Side-chain edits in a nanobody directed at a MIP18 family-like protein

The surface covered by the nanobody was made of helices rich in lysine and glutamate, a small nonpolar patch, and a neighbouring loop bearing tyrosine and proline. It belonged to a MIP18 family-like domain-containing protein from the TACK group, possibly represented here by a single domain.

Target sequence: MPNFRCVGVGVNREEIKRKVIEALKEVYDPEIPVDVYNLGLVYDINVDDEGNVKVVLGATAPGCPVAYMIVAQAEEAIRRKVPEAKNVQVELDLYRPWDPRRITKEGREKLKALYGYDIVEEMIKRMGLDSDNQQGA

Starting nanobody: DVQLQESGGGLVQAGGSLRLSCAASGSLLEFPSLGWWRQAPGKEREFVARILGDGSTALADSVKGRFTISIDSAENTLALQMNRLKPEDTAVYYCFAVSKSLYWGQGTQVTVSS

A model of the two together, with the target as the first chain:
Amino acid sequence: MPNFRCVGVGVNREEIKRKVIEALKEVYDPEIPVDVYNLGLVYDINVDDEGNVKVVLGATAPGCPVAYMIVAQAEEAIRRKVPEAKNVQVELDLYRPWDPRRITKEGREKLKALYGYDIVEEMIKRMGLDSDNQQGA
Amino acid sequence: DVQLQESGGGLVQAGGSLRLSCAASGSLLEFPSLGWWRQAPGKEREFVARILGDGSTALADSVKGRFTISIDSAENTLALQMNRLKPEDTAVYYCFAVSKSLYWGQGTQVTVSS
Repeated sequence: MPNFRCVGVGVNREEIKRKVIEALKEVYDPEIPVDVYNLGLVYDINVDDEGNVKVVLGATAPGCPVAYMIVAQAEEAIRRKVPEAKNVQVELDLYRPWDPRRITKEGREKLKALYGYDIVEEMIKRMGLDSDNQQGA
Repeated sequence: DVQLQESGGGLVQAGGSLRLSCAASGSLLEFPSLGWWRQAPGKEREFVARILGDGSTALADSVKGRFTISIDSAENTLALQMNRLKPEDTAVYYCFAVSKSLYWGQGTQVTVSS
């Protein structure tokens, strides 16, 4: 078996990032039963040259007390799935309101299966995220 | 990885009942949500029912009061009890599970004759 230590002097940041994404797909929002990645709640994934991982999460609603539990669940999932990561830090960003337009295609399909219609389109309208608030004036 | 298999479909007269079951290759209690959709010939798929991990349910208006969705944890199956069946309930019924991915079963035919 080849000695990968000689080939990969540094860490493989792309592979770590891929594994982090897979771990985050196991972390579910407690009110919307879809994972945080497909809900568009993962704002940033940074992996440095030493294998330190920093993830920034949003929240579906401001002031939701369970948002901090999701941070802990995400850290646990990453540590379990990505043992080569050195430090794992998951932060909550409440300055950027969640934008349902960030929901992935897969997330949209999951939500449609659960609700029976394109609920993401309704969310966009109810949150005023369509192109113009003068719609219908 | 997750495999879903429906059973219990068939031919039934209007007013009759059927119970559909959906088995999974893993524990159904591990899924955040499970449910049923159906597709009649020449029509778009439509939502029938779903159940969440906390036991809460939702059903389509067209089946509310006639259909019941449940999880039988002892049998590790998702069930759809269908009562007072109508010819318009004729469709292929698909179970689904949401977890890391969205999984669909192969479908089971339900035919309701007048």

Residues are numbered consecutively along each chain, without an antibody numbering scheme. All structures and outcomes below were predicted by computation, and none was checked by experiment.

At the start, the binder's CDR3 and framework residues W37, F47 and W104 covered the target stretch from E109 to G116. CDR1 and CDR2 reached target Y28, P33 and L114. Each variant was made from, and compared with, the best design so far, called the template.

1. In the F96V variant, predicted recognition of the target was far poorer. F96, at the base of CDR3, had rested on target A113 and L114, and the variant could not be placed reliably. Valine is much shorter than phenylalanine and probably left this nonpolar patch poorly covered.

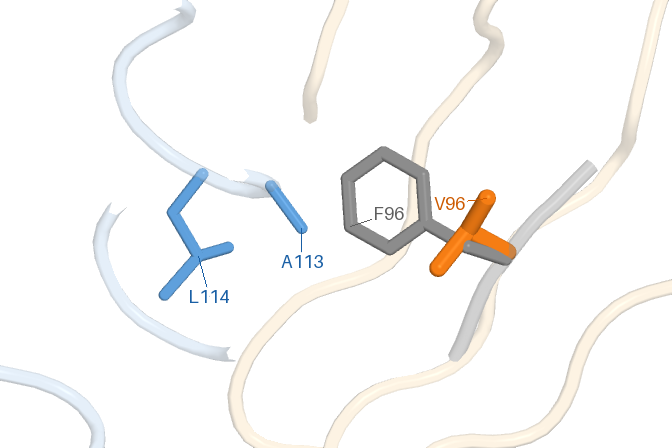
F96V overlaid on the template's pose near target A113 and L114, with the old side chain gray, the new one orange and target residues blue. In every panel, a dashed line is a polar contact in that particular model; the text counts only contacts that most of the models share.

2. Modelling placed K100F+S101R+L102I, all in CDR3, far below the template, with no dependable binding geometry. K100 had formed a salt bridge with target E22, S101 had grazed target E106 and K110, and L102 had lain against target E109, K110 and A113. Phenylalanine cannot form a salt bridge, but any of the three edits could have been responsible.

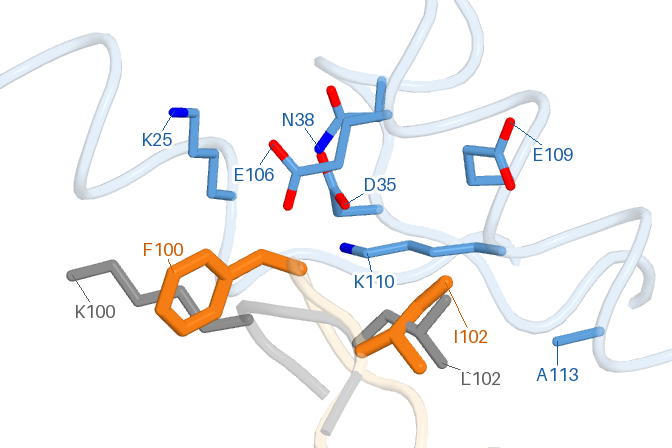
K100F and L102I overlaid on the template's pose near target K25, E109, K110 and A113.

3. Given P32L, the binder was expected to bind far more weakly. P32, in CDR1, had sat against target Y28, and with leucine the complex was poorly defined. Proline restrains the backbone, so its removal may have unsettled the loop in this template, even though leucine is also nonpolar.

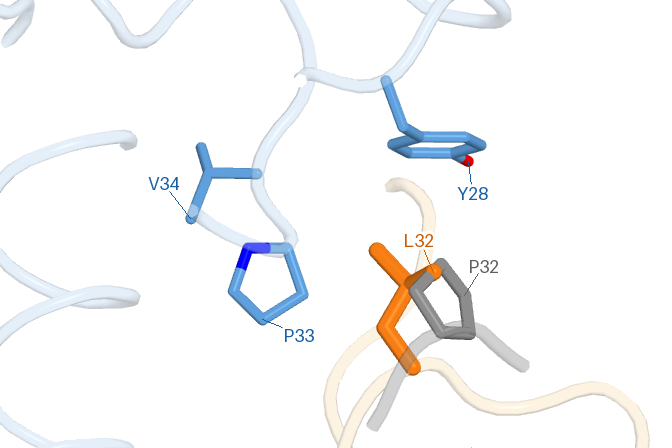
P32L beside target Y28, P33 and V34.

4. With P32M+S101R+L102I, computed recognition was much poorer, and no convincing complex emerged. Flexible methionine replaced the proline on target Y28, while the CDR3 edits put a long cation near target K110 and a differently branched side chain against target A113. Their effects could not be separated.

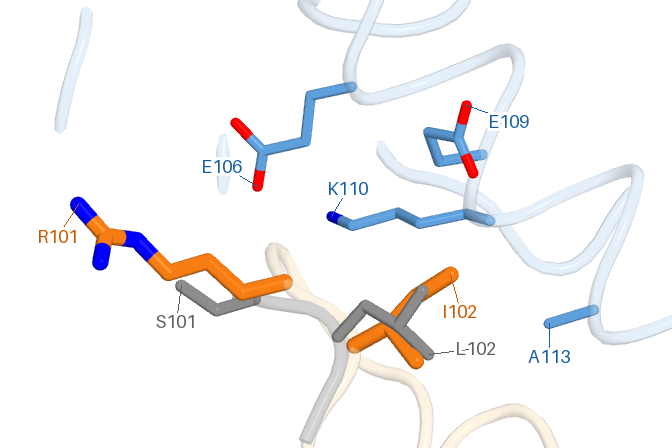
L102I and S101R overlaid on the template's pose near target E106, E109, K110 and A113.

5. S99L was predicted to rank below the template. In CDR3, the backbone of S99 had hydrogen-bonded to target K110. Leucine kept that bond and added a backbone bond to target Y28, but framework W104 lost its contact with target A113. The bulkier residue may have shifted the loop at the expense of packing elsewhere.

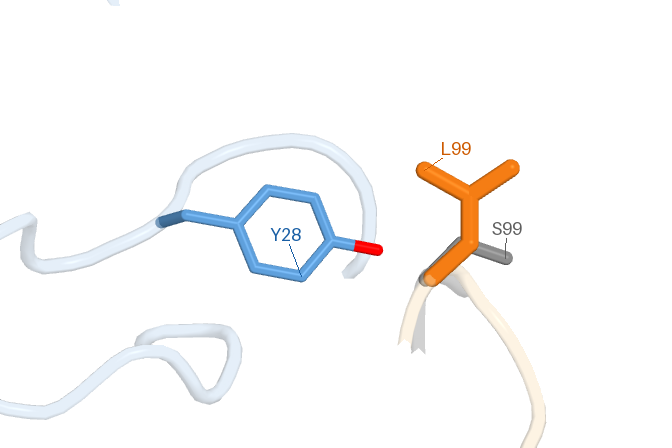
S99L beside target Y28.

6. A binder carrying F96P+V98G+K100P was expected to bind much less well, and its position on the target was uncertain. These CDR3 edits removed the ring on target A113 and L114, the valine on target K110 and L114, and the charge paired with target E22. Two prolines and a glycine probably reshaped the backbone as well.

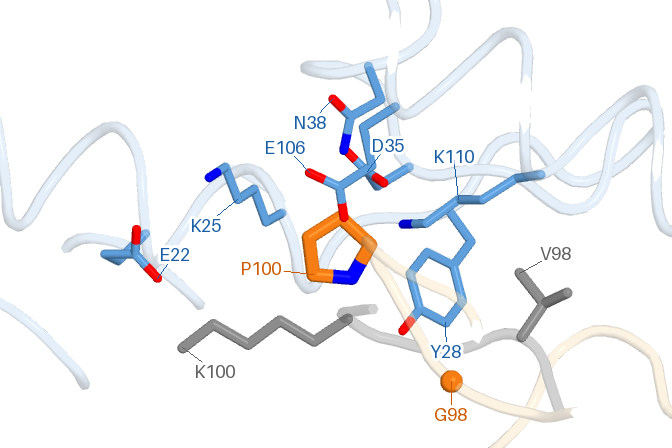
K100P and V98G overlaid on the template's pose near target E22, Y28 and K110.

7. In the P32G+R50K+F96I variant, modelled recognition fell sharply, leaving no trustworthy arrangement of the two chains. Both R50 in CDR2 and F96 had touched target L114, and both were replaced by smaller residues. Glycine also removed the side chain facing target Y28. The loss of the F96 ring echoed variant 1, although it was not isolated here.

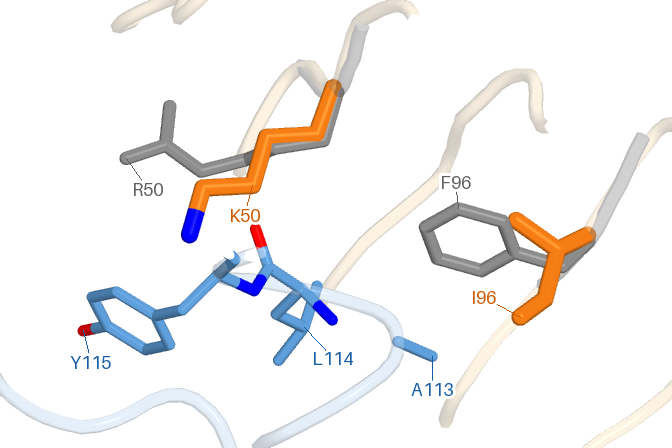
R50K and F96I overlaid on the template's pose near target A113, L114 and Y115.

8. The calculation put P32Y far below the template. An aromatic ring might in principle stack on target Y28, where the proline had rested, but no settled complex was obtained. Extra bulk or lost loop rigidity could have accounted for this.

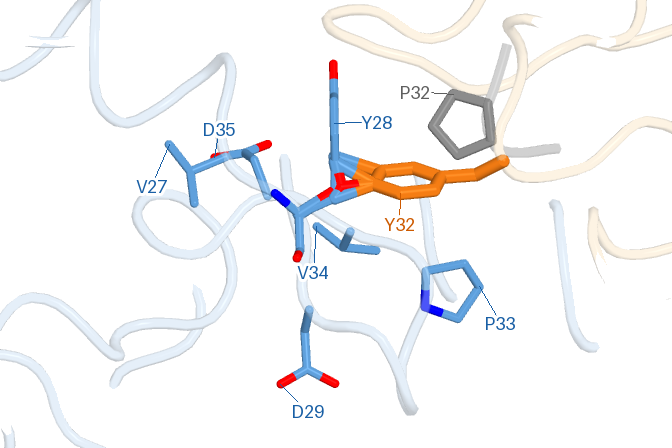
P32Y beside target Y28, D29, P33 and V34.

9. With P32D+D54S+K100G, the binder was predicted to bind far worse and had no well-defined placement. D54, in CDR2, had made no persistent contact. The other edits put a carboxylate in place of the proline on target Y28 and removed the salt bridge to target E22, either of which was a plausible cost.

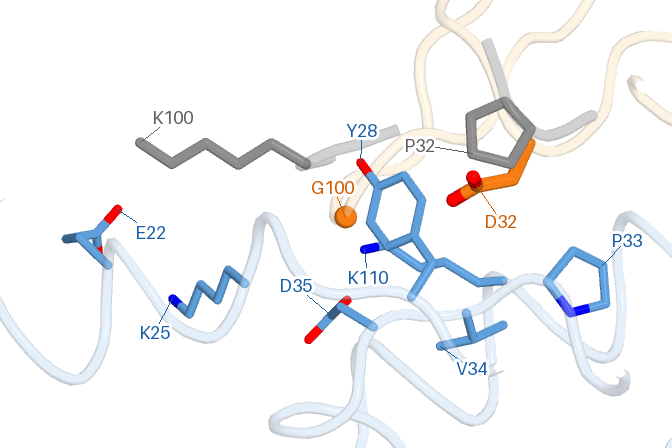
K100G and P32D overlaid on the template's pose near target E22, Y28, P33 and D35.

10. For S101G+L102I, predicted recognition was far poorer, with no reliable complex to inspect. S101 had made only glancing contacts, but glycine could have loosened CDR3. Isoleucine branches closer to the backbone than leucine and may have fitted less well against target E109, K110 and A113. Neither edit was tested alone.

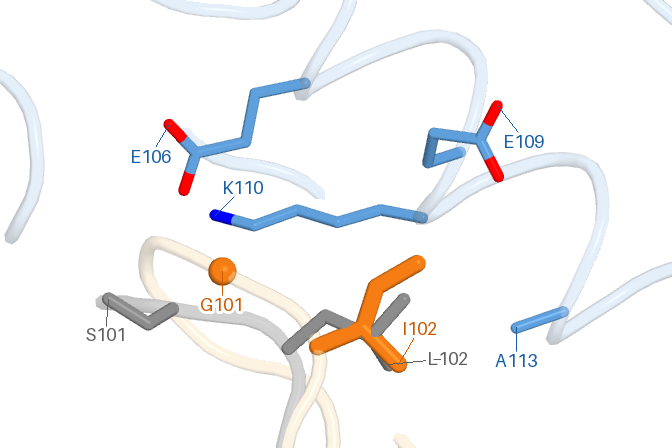
L102I and S101G overlaid on the template's pose near target E106, E109, K110 and A113.

11. Modelling ranked V98I+L102F far beneath the template and left the binding geometry unresolved. Both edits enlarged nonpolar CDR3 side chains, V98 having touched target K110 and L114, and L102 target E109, K110 and A113. One or both may have crowded the helix.

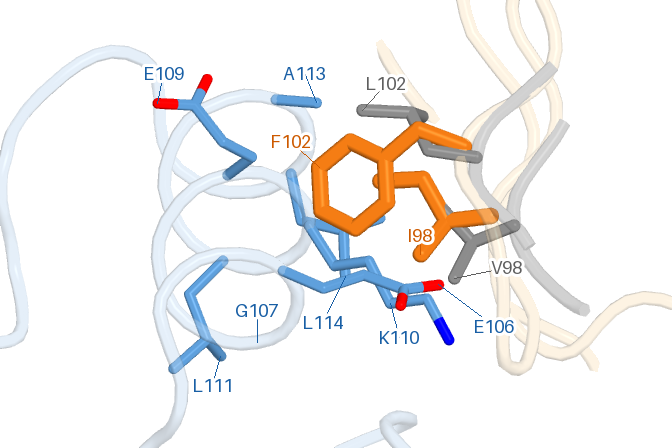
L102F and V98I overlaid on the template's pose near target E109, K110, A113 and L114.

12. Given V98I alone, the binder was expected to bind better. Isoleucine kept the valine's partners, target K110 and L114, and its extra carbon probably filled the space between them more fully. This result pointed to L102F as the damaging edit in variant 11, at least alongside I98. The V98I variant became the template.

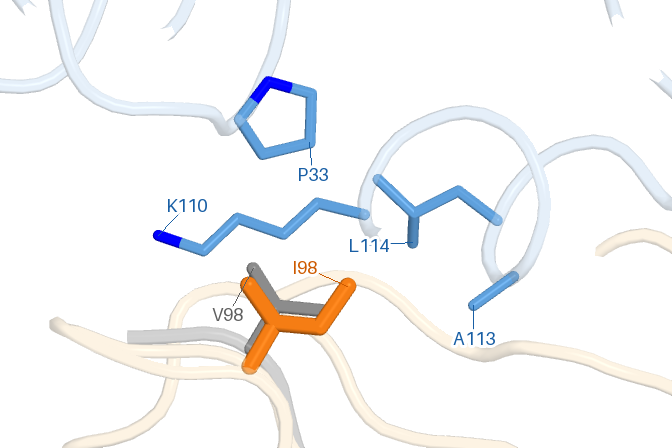
V98I among target P33, K110, A113 and L114.

13. In the E30D+P32E+S99E variant, computed recognition was poorer. Binder position 30, in CDR1, made no lasting contact with either side chain, and E32 still lay on target Y28. The backbone hydrogen bond from binder position 99 moved from target K110 to Y28, and W104 lost target A113. That same loss had accompanied S99L, suggesting that larger residues at 99 disturbed the fit, although the added negative charge may also have mattered.

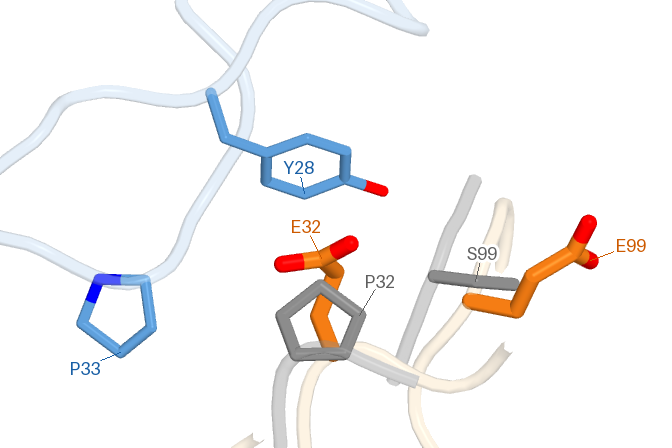
S99E and P32E beside target Y28 and P33.

14. The prediction for P32L+S33A+K100R placed it above the template. L32 reached target P33 as well as Y28, while its CDR1 neighbour, now A33, only brushed target L114. R100 kept a backbone hydrogen bond to target K110 and remained near the like charge of target K81, but lacked the salt bridges to target E22 and E26 that K100 had made in this template. Broader nonpolar contact may have helped, yet P32L alone had fared very badly in variant 3. Its effect apparently depended on I98, A33 or R100, and no single edit could be credited. All three edits were carried forward.

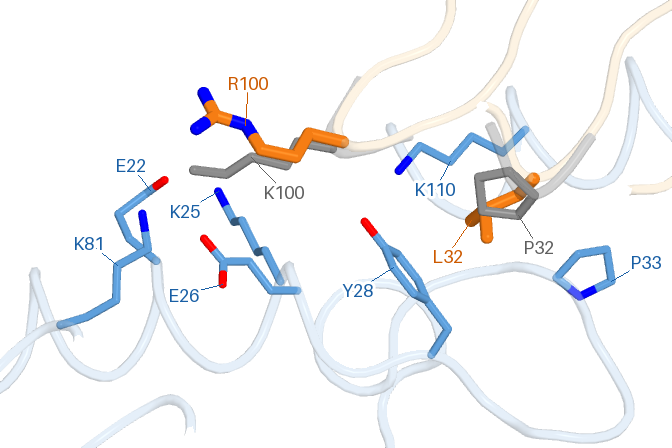
K100R and P32L among target E22, E26, Y28, P33, K81 and K110.

15. On receiving L32D+L52Y, the binder was expected to bind far less well, and it could not be positioned with confidence. L32 and the CDR2 residue L52 had both rested on target P33, with L32 also covering target Y28. A charge on one side of that proline and a larger ring on the other may have spoiled the nonpolar fit.

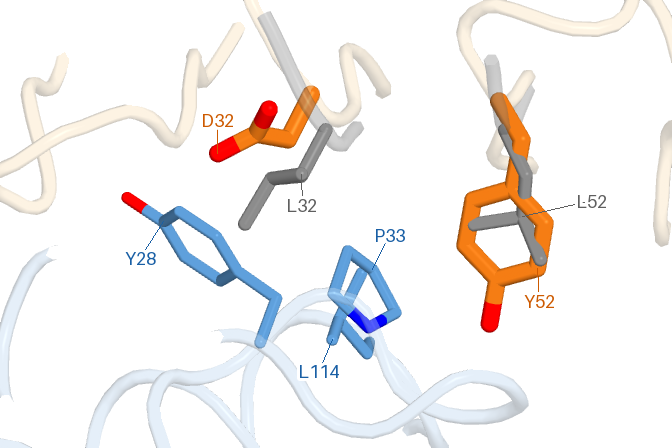
L32D and L52Y near target Y28, P33 and L114.

16. With L32F+L102I, modelled recognition was much weaker, and the complex was again ill defined. Phenylalanine may have been too bulky for target Y28 and P33, or isoleucine the wrong shape for target E109, K110 and A113. Every variant containing L102I had fared very poorly, though always with other edits present.

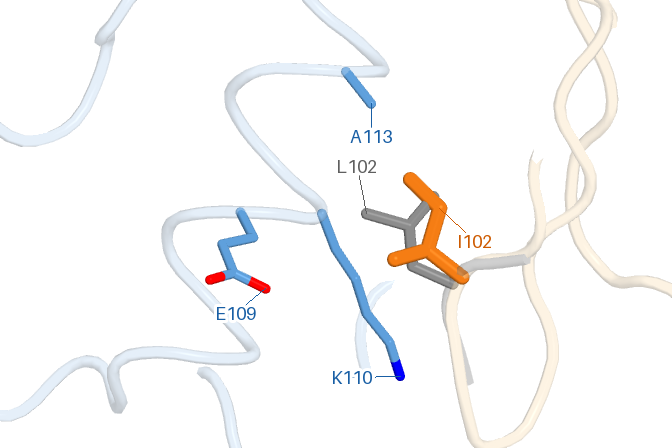
L102I against target E109, K110 and A113.

17. Computation ranked L32V+R50V+R100F well below the template, with a large drop and no credible docking arrangement. The valines shortened the side chains that had reached target Y28, P33 and L114, and phenylalanine removed the positive charge near target E22 and E26. These losses could not be weighed individually.

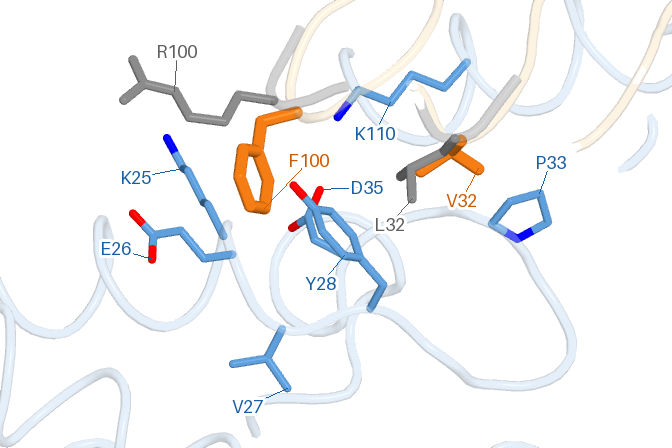
R100F and L32V overlaid on the template's pose near target E26, Y28, P33 and K110.

18. Given D54T+A58L, the binder was predicted to bind better. Neither CDR2 position had previously held a steady contact. Now T54 lay against target P30 and L58 against target Y115, while R50 gained a hydrogen bond to the backbone of target L114. The new side chains offered uncharged surface to two rings and probably widened the interface, though their separate contributions were unknown. Both edits were kept.

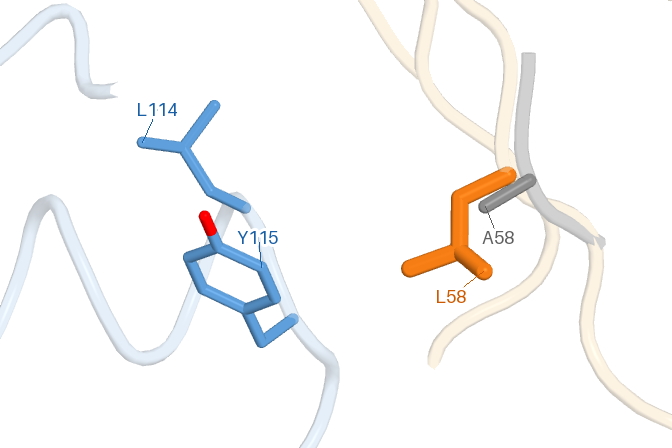
A58L beside target L114 and Y115.

The best design was variant 18, which carried P32L+S33A+D54T+A58L+V98I+K100R. Its predicted binding was far better than that of the starting nanobody, and its interface was modelled with confidence. In this complex, R100 did form salt bridges with target E22 and E26.

Final nanobody: DVQLQESGGGLVQAGGSLRLSCAASGSLLEFLALGWWRQAPGKEREFVARILGTGSTLLADSVKGRFTISIDSAENTLALQMNRLKPEDTAVYYCFAISRSLYWGQGTQVTVSS

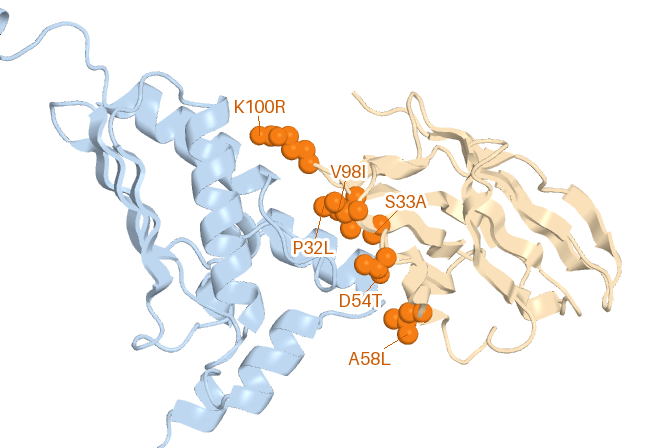
The whole final complex, with the target pale blue, the binder pale orange and the side chains that differ from the start shown as orange spheres.

Taken together, the predictions favored close nonpolar coverage of the target stretch from K110 to G116. The preferred CDR3 had phenylalanine at 96 on target A113, isoleucine at 98 on target K110 and L114, and leucine at 102 along target E109, K110 and A113. Framework W37 and F47, never varied, completed the cover, and R50 supplied packing and a hydrogen bond at target L114.

Around this core, the predictions favored medium-sized, uncharged side chains on the target's rings: binder L32 on Y28 and P33, L52 on P33, T54 on P30, and L58 on Y115. They also favored lysine or arginine at binder position 100, facing target E22 and E26. Most of these preferences came from combined edits, and leucine at 32 was favored only in the company of I98, A33 and R100.

The changes to avoid, on the same computed evidence, were shrinking F96, enlarging S99 and placing an aromatic ring at binder position 32 or 102. Isoleucine at 102, aspartate at 32 and loss of the positive charge at 100 were also suspect, although none was tested by itself.